# An antibody against a DUF465 protein, mutation by mutation

Our starting design was an antibody Fv lying across the helices of a DUF465 domain-containing protein from Novosphingobium. Every structure and every verdict on binding here came from prediction, not measurement.

Target: MTHVPGDLKDAFPDDAALLHALKLGNAHVHRLVEEYHALNHAVHRIESEVAPSSDQHVEALKKQRLAVLDALAEQLVLAKAG

Starting design: VH: QVQLQESGPGLVKPSETLSLTCTVSGFSISGAEWHWVRQAPGKGLEWLGVIGDEGRTYYNTPFTSRLTISVDTSKNQFSLKLSSVTAADTAVYYCARDEDSGFEHWGQGTLVTVSS VL: EIVLTQSPDFQSVTPKEKVTITCRASQSVVDNLHWYQQKPDQSPKLLIKHIKELESGIPSRFSGSGSGTDFTLTINSLEAEDAATYYCQQWFLLRATFGQGTKLEIK

Computed backbone of the complex, before any changes:
């Protein structure tokens, strides 16, 4: 649980098609997906460029990325319950 | 073209429920995020909450116990109820639309005064 | 909660001068930072979304910059019609907050 996947389909392997459909038809899911990609891009640039930002800053971004994944998981659970 | 219009009573007594409706024209209410924002006289903007197209809501933390936002897709409207009001709830109330970025469309705002 | 702190609260400005308004976020908002203009007795108007993306119909004298936690709205060559209150806003993780506002007046 300490590792966050770089691709949303890897985070939700059994629900990739549902997540894709929700992204297209649900405004909250669309926003959360865009926020995930922005955070993931920001973390990747820091980790791949060797010139690091502060450890506190990178860890704050990673915490925000996990929060977005948790919100997406909630949206998937609610969509399956219908 | 796209218009949002707030409506409801302009005067509410303390301890009662403030109730407002935003009527949307030029857009279907489905597929977007709908916000309530307020502004006390002479003060800044305060976000209250949002409702999405499945009726899912997210509220600003101080309001979670008092605020209800709902949607009526058949009337193309969304509504706000704020319970147990005090004079501190006197404000201009705005409805706003967000599609995938900042709030692009706002209603004109309606002043609600909380007074005995 | 993400707190946005604007500076200054108030500024009196001469026409044609450059104006800079800052917004500092208590946590990173990545690029989810937007700017609004509100004139007296009017609804807010979206000026800039995602730090620097100018909305259609907004004059090119407005620009935005910054990243992460520190953001700036710039008005290059102020016009009299720019007298207004300006707000930054973040909309992230299904929660929004506004800065406290910066009022600009014309000298």

Numbering is sequential along each chain, and residues without a heavy-chain or light-chain label are the target's.

The heavy-chain loops gathered around His28, while heavy-chain Glu33 and Asp98 formed salt bridges with Arg31. Light-chain CDR3 spanned two helices, touching Leu32, Leu39 and Val68. Each step mutated the best design so far, the incumbent.

## Step 1: heavy-chain R56Y, light-chain S28N

Heavy-chain Arg56 lay against His28 and Leu78, and light-chain Ser28 made a backbone hydrogen bond with Gln64. The calculation disfavored replacing them. No reliable pose emerged to explain why.

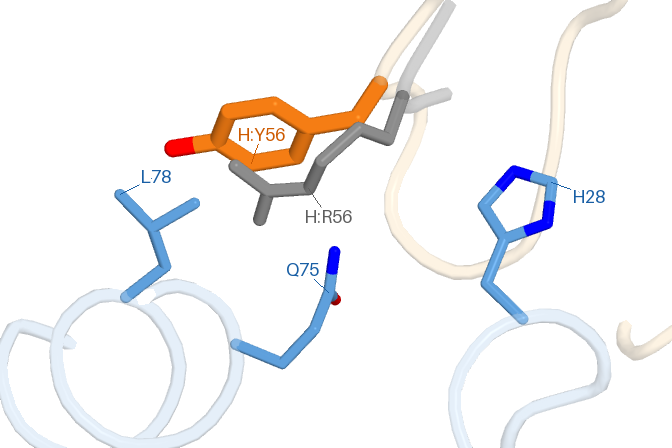
Heavy-chain R56Y overlaid on the earlier pose near His28, Gln75 and Leu78, with the old side chain gray, the new orange and target residues blue. The close-ups each come from a single predicted structure, whose polar contacts are dashed; the text follows the consensus of the predictions, so the two can differ.

## Step 2: heavy-chain E33D, light-chain W91F

Heavy-chain Glu33, in CDR1, engaged both His28 and Arg31, while light-chain Trp91 rested on Arg31. Shrinking both brought a predicted loss. The pose was uncertain, though a shorter acid might struggle to reach both partners.

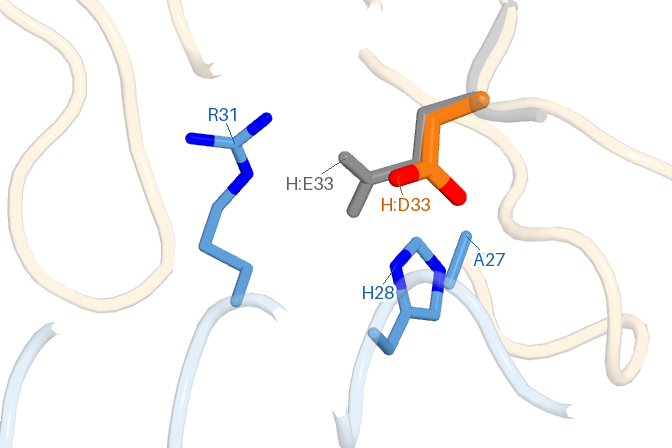
Heavy-chain E33D overlaid on the earlier pose near Ala27, His28 and Arg31.

## Step 3: light-chain W91F

Next, only the CDR3 tryptophan against Arg31 changed. This was a large predicted gain and became the incumbent. Phenylalanine still touched Arg31, and heavy-chain Asp100 gained a salt bridge to it, perhaps because the smaller ring left room. That implicated heavy-chain E33D in the previous loss.

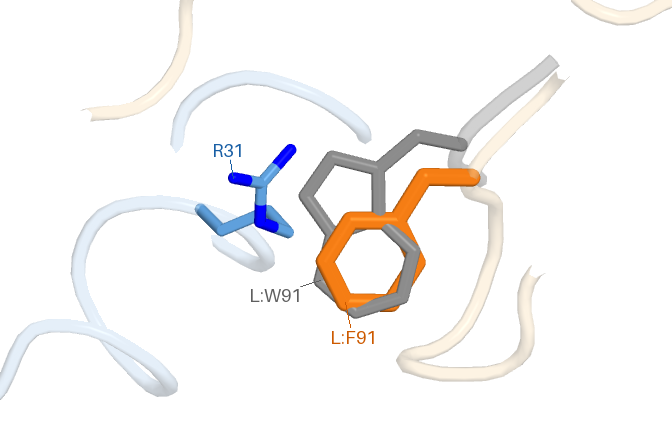
Light-chain W91F beside Arg31.

## Step 4: heavy-chain G52V, light-chain F91Y

Heavy-chain Gly52 had a backbone hydrogen bond with His28, and light-chain Phe91 leaned on Arg31. The pair was strongly disfavored by the calculation and could not be placed reliably. Either valine's branching or tyrosine's hydroxyl may have crowded the site.

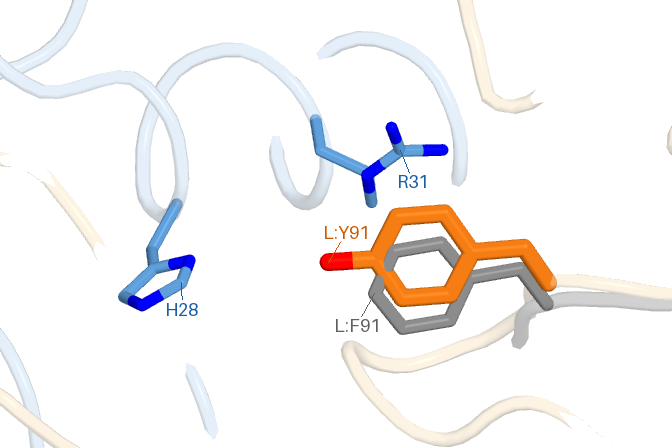
Light-chain F91Y overlaid on the earlier pose near His28 and Arg31.

## Step 5: heavy-chain D53V, light-chain F92N

Heavy-chain Asp53 hydrogen-bonded to the Ala27 backbone, while light-chain Phe92 covered Glu35, Leu39, Gln64 and Val68. A large predicted loss followed, with no trustworthy pose. Removing a polar anchor and a broad nonpolar surface could each have contributed.

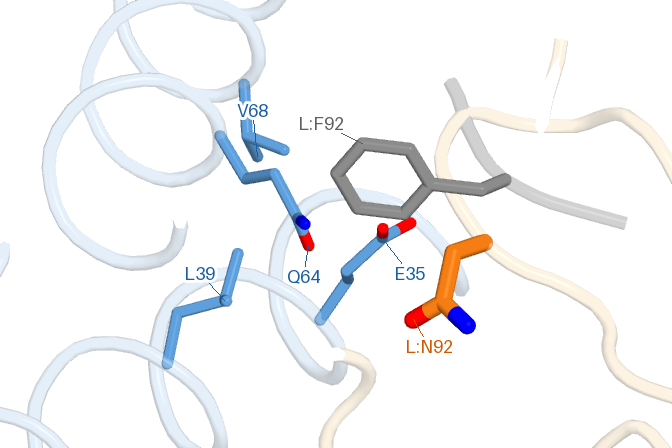
Light-chain F92N with Glu35, Leu39, Gln64 and Val68.

## Step 6: heavy-chain R56Q and E99D

Heavy-chain Arg56, in CDR2, contacted His28 and Leu78, whereas heavy-chain Glu99 had no steady partner. The calculation favored these mutations, and both were carried forward. Glutamine kept a backbone hydrogen bond with His28 and added a hydrogen bond to Gln75, while light-chain Ser28 gained one to His57. Those bonds may explain the gain, though neither mutation was tested alone.

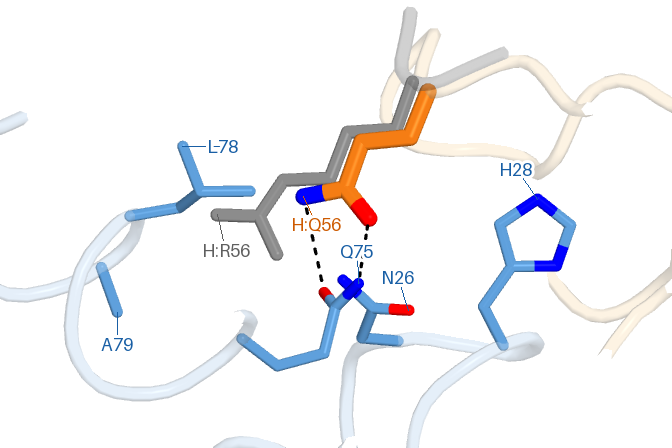
Heavy-chain R56Q with His28, Gln75 and Leu78.

## Step 7: heavy-chain D53S, light-chain F91E

Heavy-chain Asp53 still held the Ala27 backbone, and light-chain Phe91 still flanked Arg31. The predicted loss was large, and the pose unresolved. With three acids already around Arg31, another was plausibly less useful than a ring.

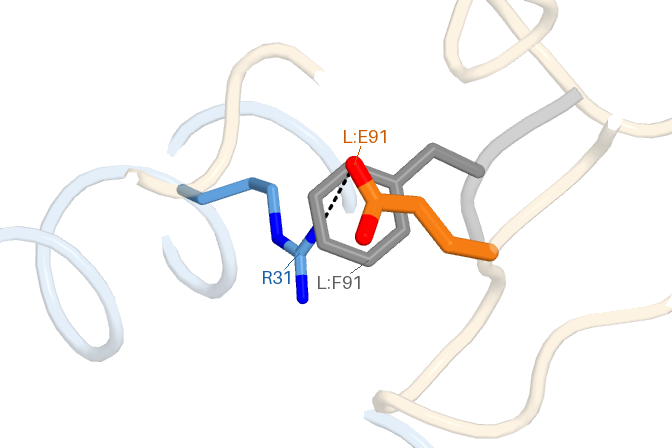
Light-chain F91E beside Arg31.

## Step 8: heavy-chain E54S and D100N

Heavy-chain Glu54 touched Asn26, and heavy-chain Asp100, in CDR3, was salt-bridged to Arg31. Neutralizing both gave a predicted gain and a new incumbent. Serine only grazed Asn26, asparagine lay against Arg31 and hydrogen-bonded to it, and heavy-chain Asp53 settled against Ala27. Less crowding of negative charge may have helped, but the credit could not be divided.

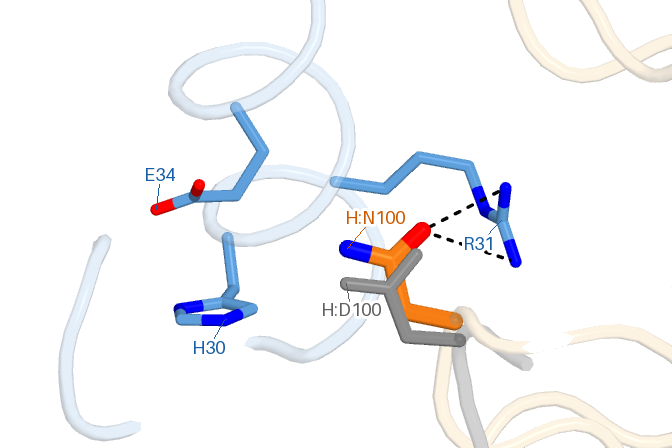
Heavy-chain D100N with His30, Arg31 and Glu34.

## Step 9: light-chain F92Y and L94F

Light-chain Phe92 sat on Leu39, Gln64 and Val68, and light-chain Leu94 among His28, Arg31 and Leu32. Enlarging both was strongly disfavored by the calculation. Without a dependable pose, crowding was only a guess.

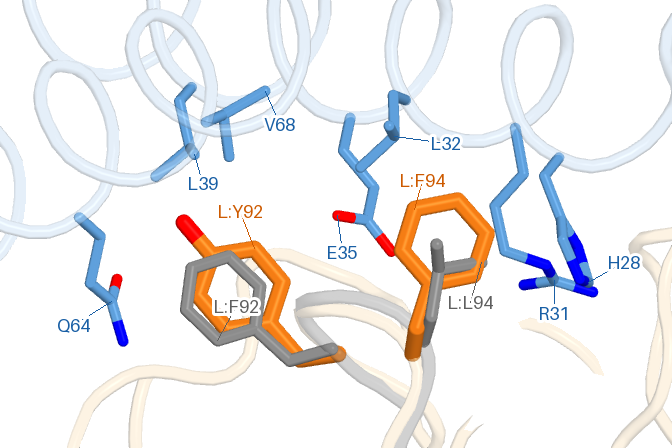
Light-chain F92Y and L94F overlaid on the earlier pose near His28, Leu32, Leu39 and Val68.

## Step 10: heavy-chain D98E, light-chain F91G

Both original residues met Arg31, heavy-chain Asp98 through charge and light-chain Phe91 through its ring. The result was a large predicted loss. Glutamate kept the salt bridge and glycine made a backbone hydrogen bond with Arg31, but heavy-chain Asn100 switched its bond to His30, and two heavy-chain residues, Val50 and Gln56, lost contacts with His28. The disturbance apparently spread across the site.

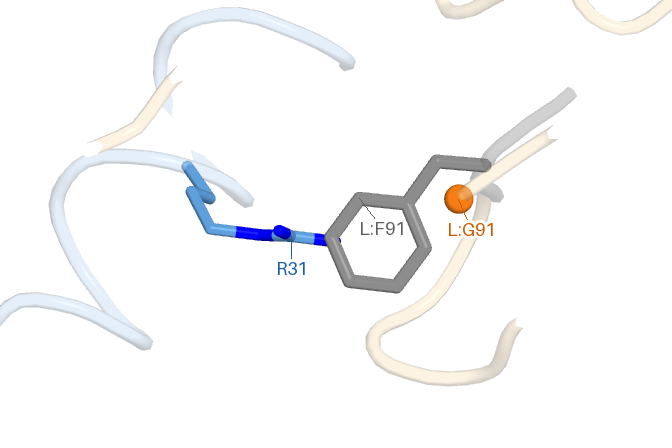
Light-chain F91G beside Arg31.

## Step 11: heavy-chain G52S, light-chain L94E

Heavy-chain Gly52 and light-chain Leu94 both contacted His28, the leucine also reaching Arg31 and Leu32. The calculation heavily disfavored this pair and found no convincing pose. Burying a charge beside Leu32, or giving the glycine position a side chain, could have been costly.

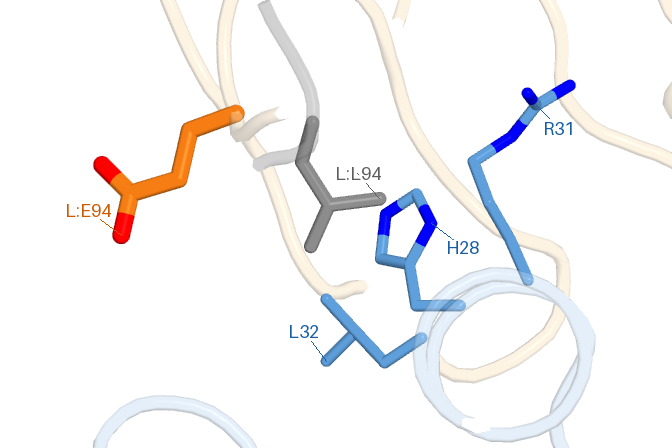
Light-chain L94E overlaid on the earlier pose near His28, Arg31 and Leu32.

## Step 12: heavy-chain D98E

Here heavy-chain Asp98, paired with Arg31, grew by one methylene. That alone produced a predicted loss. The salt bridge survived, so the contacts offered no explanation. The larger loss in step 10 suggested that removing the light-chain ring had done additional harm.

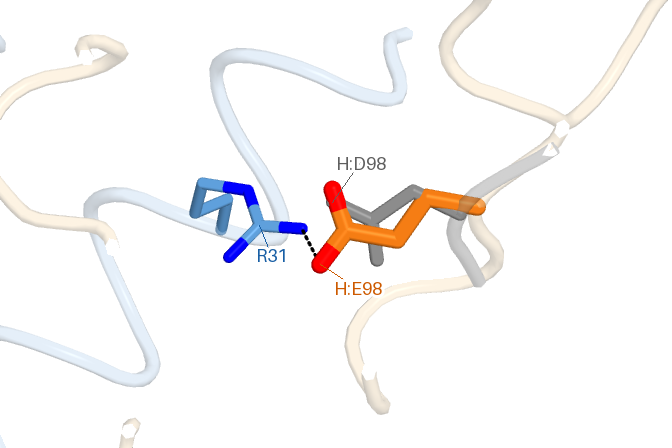
Heavy-chain D98E beside Arg31.

## Step 13: heavy-chain D53Y, light-chain L94F

Heavy-chain Asp53 nestled against Asn26 and Ala27, and light-chain Leu94 against His28, Arg31 and Leu32. Aromatic replacements were disfavored by the calculation. Phenylalanine kept leucine's partners, but tyrosine found no stable contact, and heavy-chain Val50 left His28. Losing the hydrogen bond to Ala27 may have mattered.

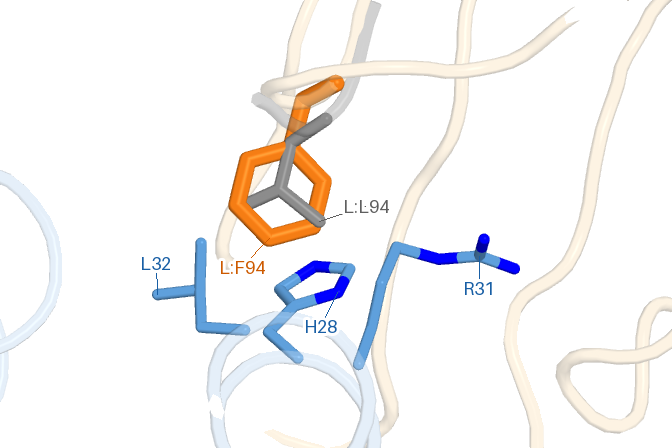
Light-chain L94F with His28, Arg31 and Leu32.

## Step 14: heavy-chain A32E and N100W

Heavy-chain Ala32 merely brushed Ala27, while heavy-chain Asn100 hydrogen-bonded to Arg31. Changing them caused a large predicted loss. Glutamate stayed peripheral, and tryptophan lay against His30 instead of Arg31, probably a poor exchange for the polar contact.

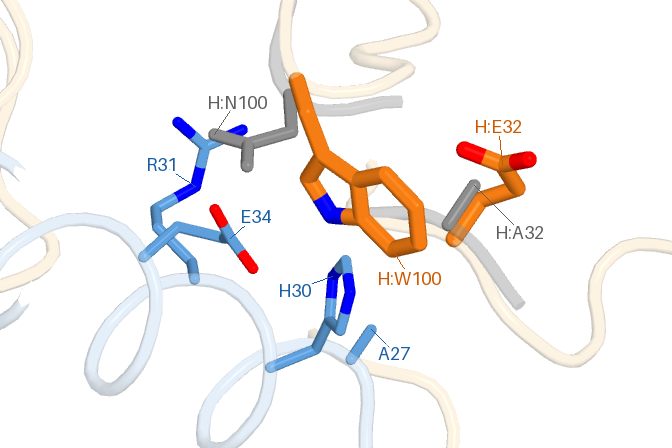
Heavy-chain A32E and N100W with Ala27, His30, Arg31 and Glu34.

## Step 15: heavy-chain E33D, light-chain L94D

Heavy-chain Glu33 and light-chain Leu94 each touched both His28 and Arg31. Two aspartates were strongly disfavored by the calculation, leaving the pose uncertain. Shorter reach and lost nonpolar packing were both plausible causes.

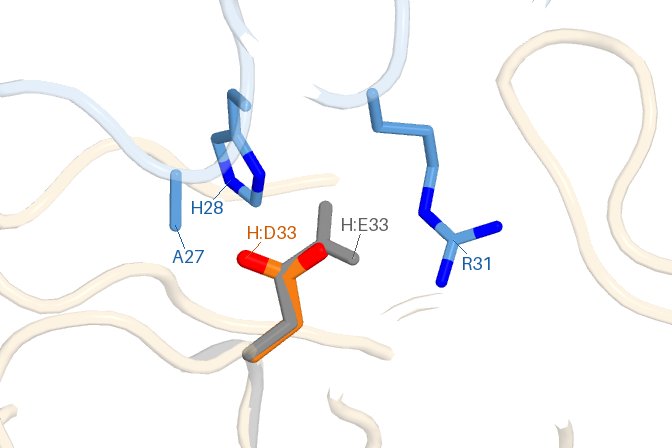
Heavy-chain E33D overlaid on the earlier pose near Ala27, His28 and Arg31.

## The resulting design and its lessons

The best design came from step 8, a large predicted gain over the start with a confidently modelled interface. It carried light-chain W91F and heavy-chain E54S, R56Q, E99D and D100N.

Final design: VH: QVQLQESGPGLVKPSETLSLTCTVSGFSISGAEWHWVRQAPGKGLEWLGVIGDSGQTYYNTPFTSRLTISVDTSKNQFSLKLSSVTAADTAVYYCARDDNSGFEHWGQGTLVTVSS VL: EIVLTQSPDFQSVTPKEKVTITCRASQSVVDNLHWYQQKPDQSPKLLIKHIKELESGIPSRFSGSGSGTDFTLTINSLEAEDAATYYCQQFFLLRATFGQGTKLEIK

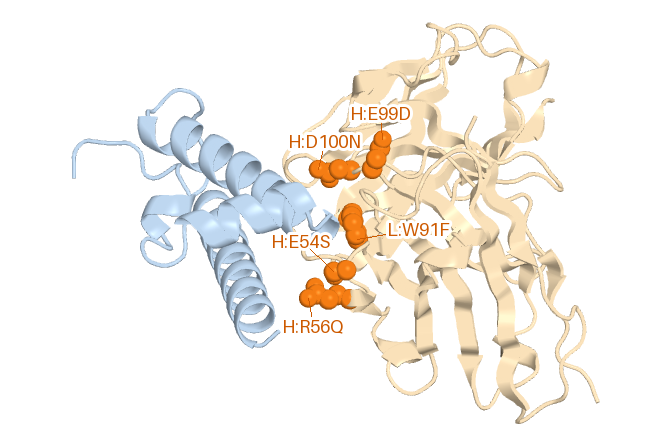
The final complex, with the target pale blue, the binder pale orange and the changed side chains as orange spheres.

So what did this target want? Around Arg31, the predictions favored glutamate at heavy-chain 33, the shorter aspartate at heavy-chain 98, a neutral amide at heavy-chain 100 and, most clearly, phenylalanine at light-chain 91. Along Ala27, His28 and Gln75, they favored hydrogen bonds from heavy-chain Gly52, Asp53 and Gln56. Across Leu32, Leu39 and Val68, they favored keeping nonpolar light-chain Phe92 and Leu94.

Only light-chain W91F and heavy-chain D98E were tested singly, so the other preferences remained tentative. The predictions argued against resizing the acids at heavy-chain 33 and 98, adding bulk at heavy-chain 52, 53 or 100, and putting polar or charged groups at light-chain 91, 92 or 94.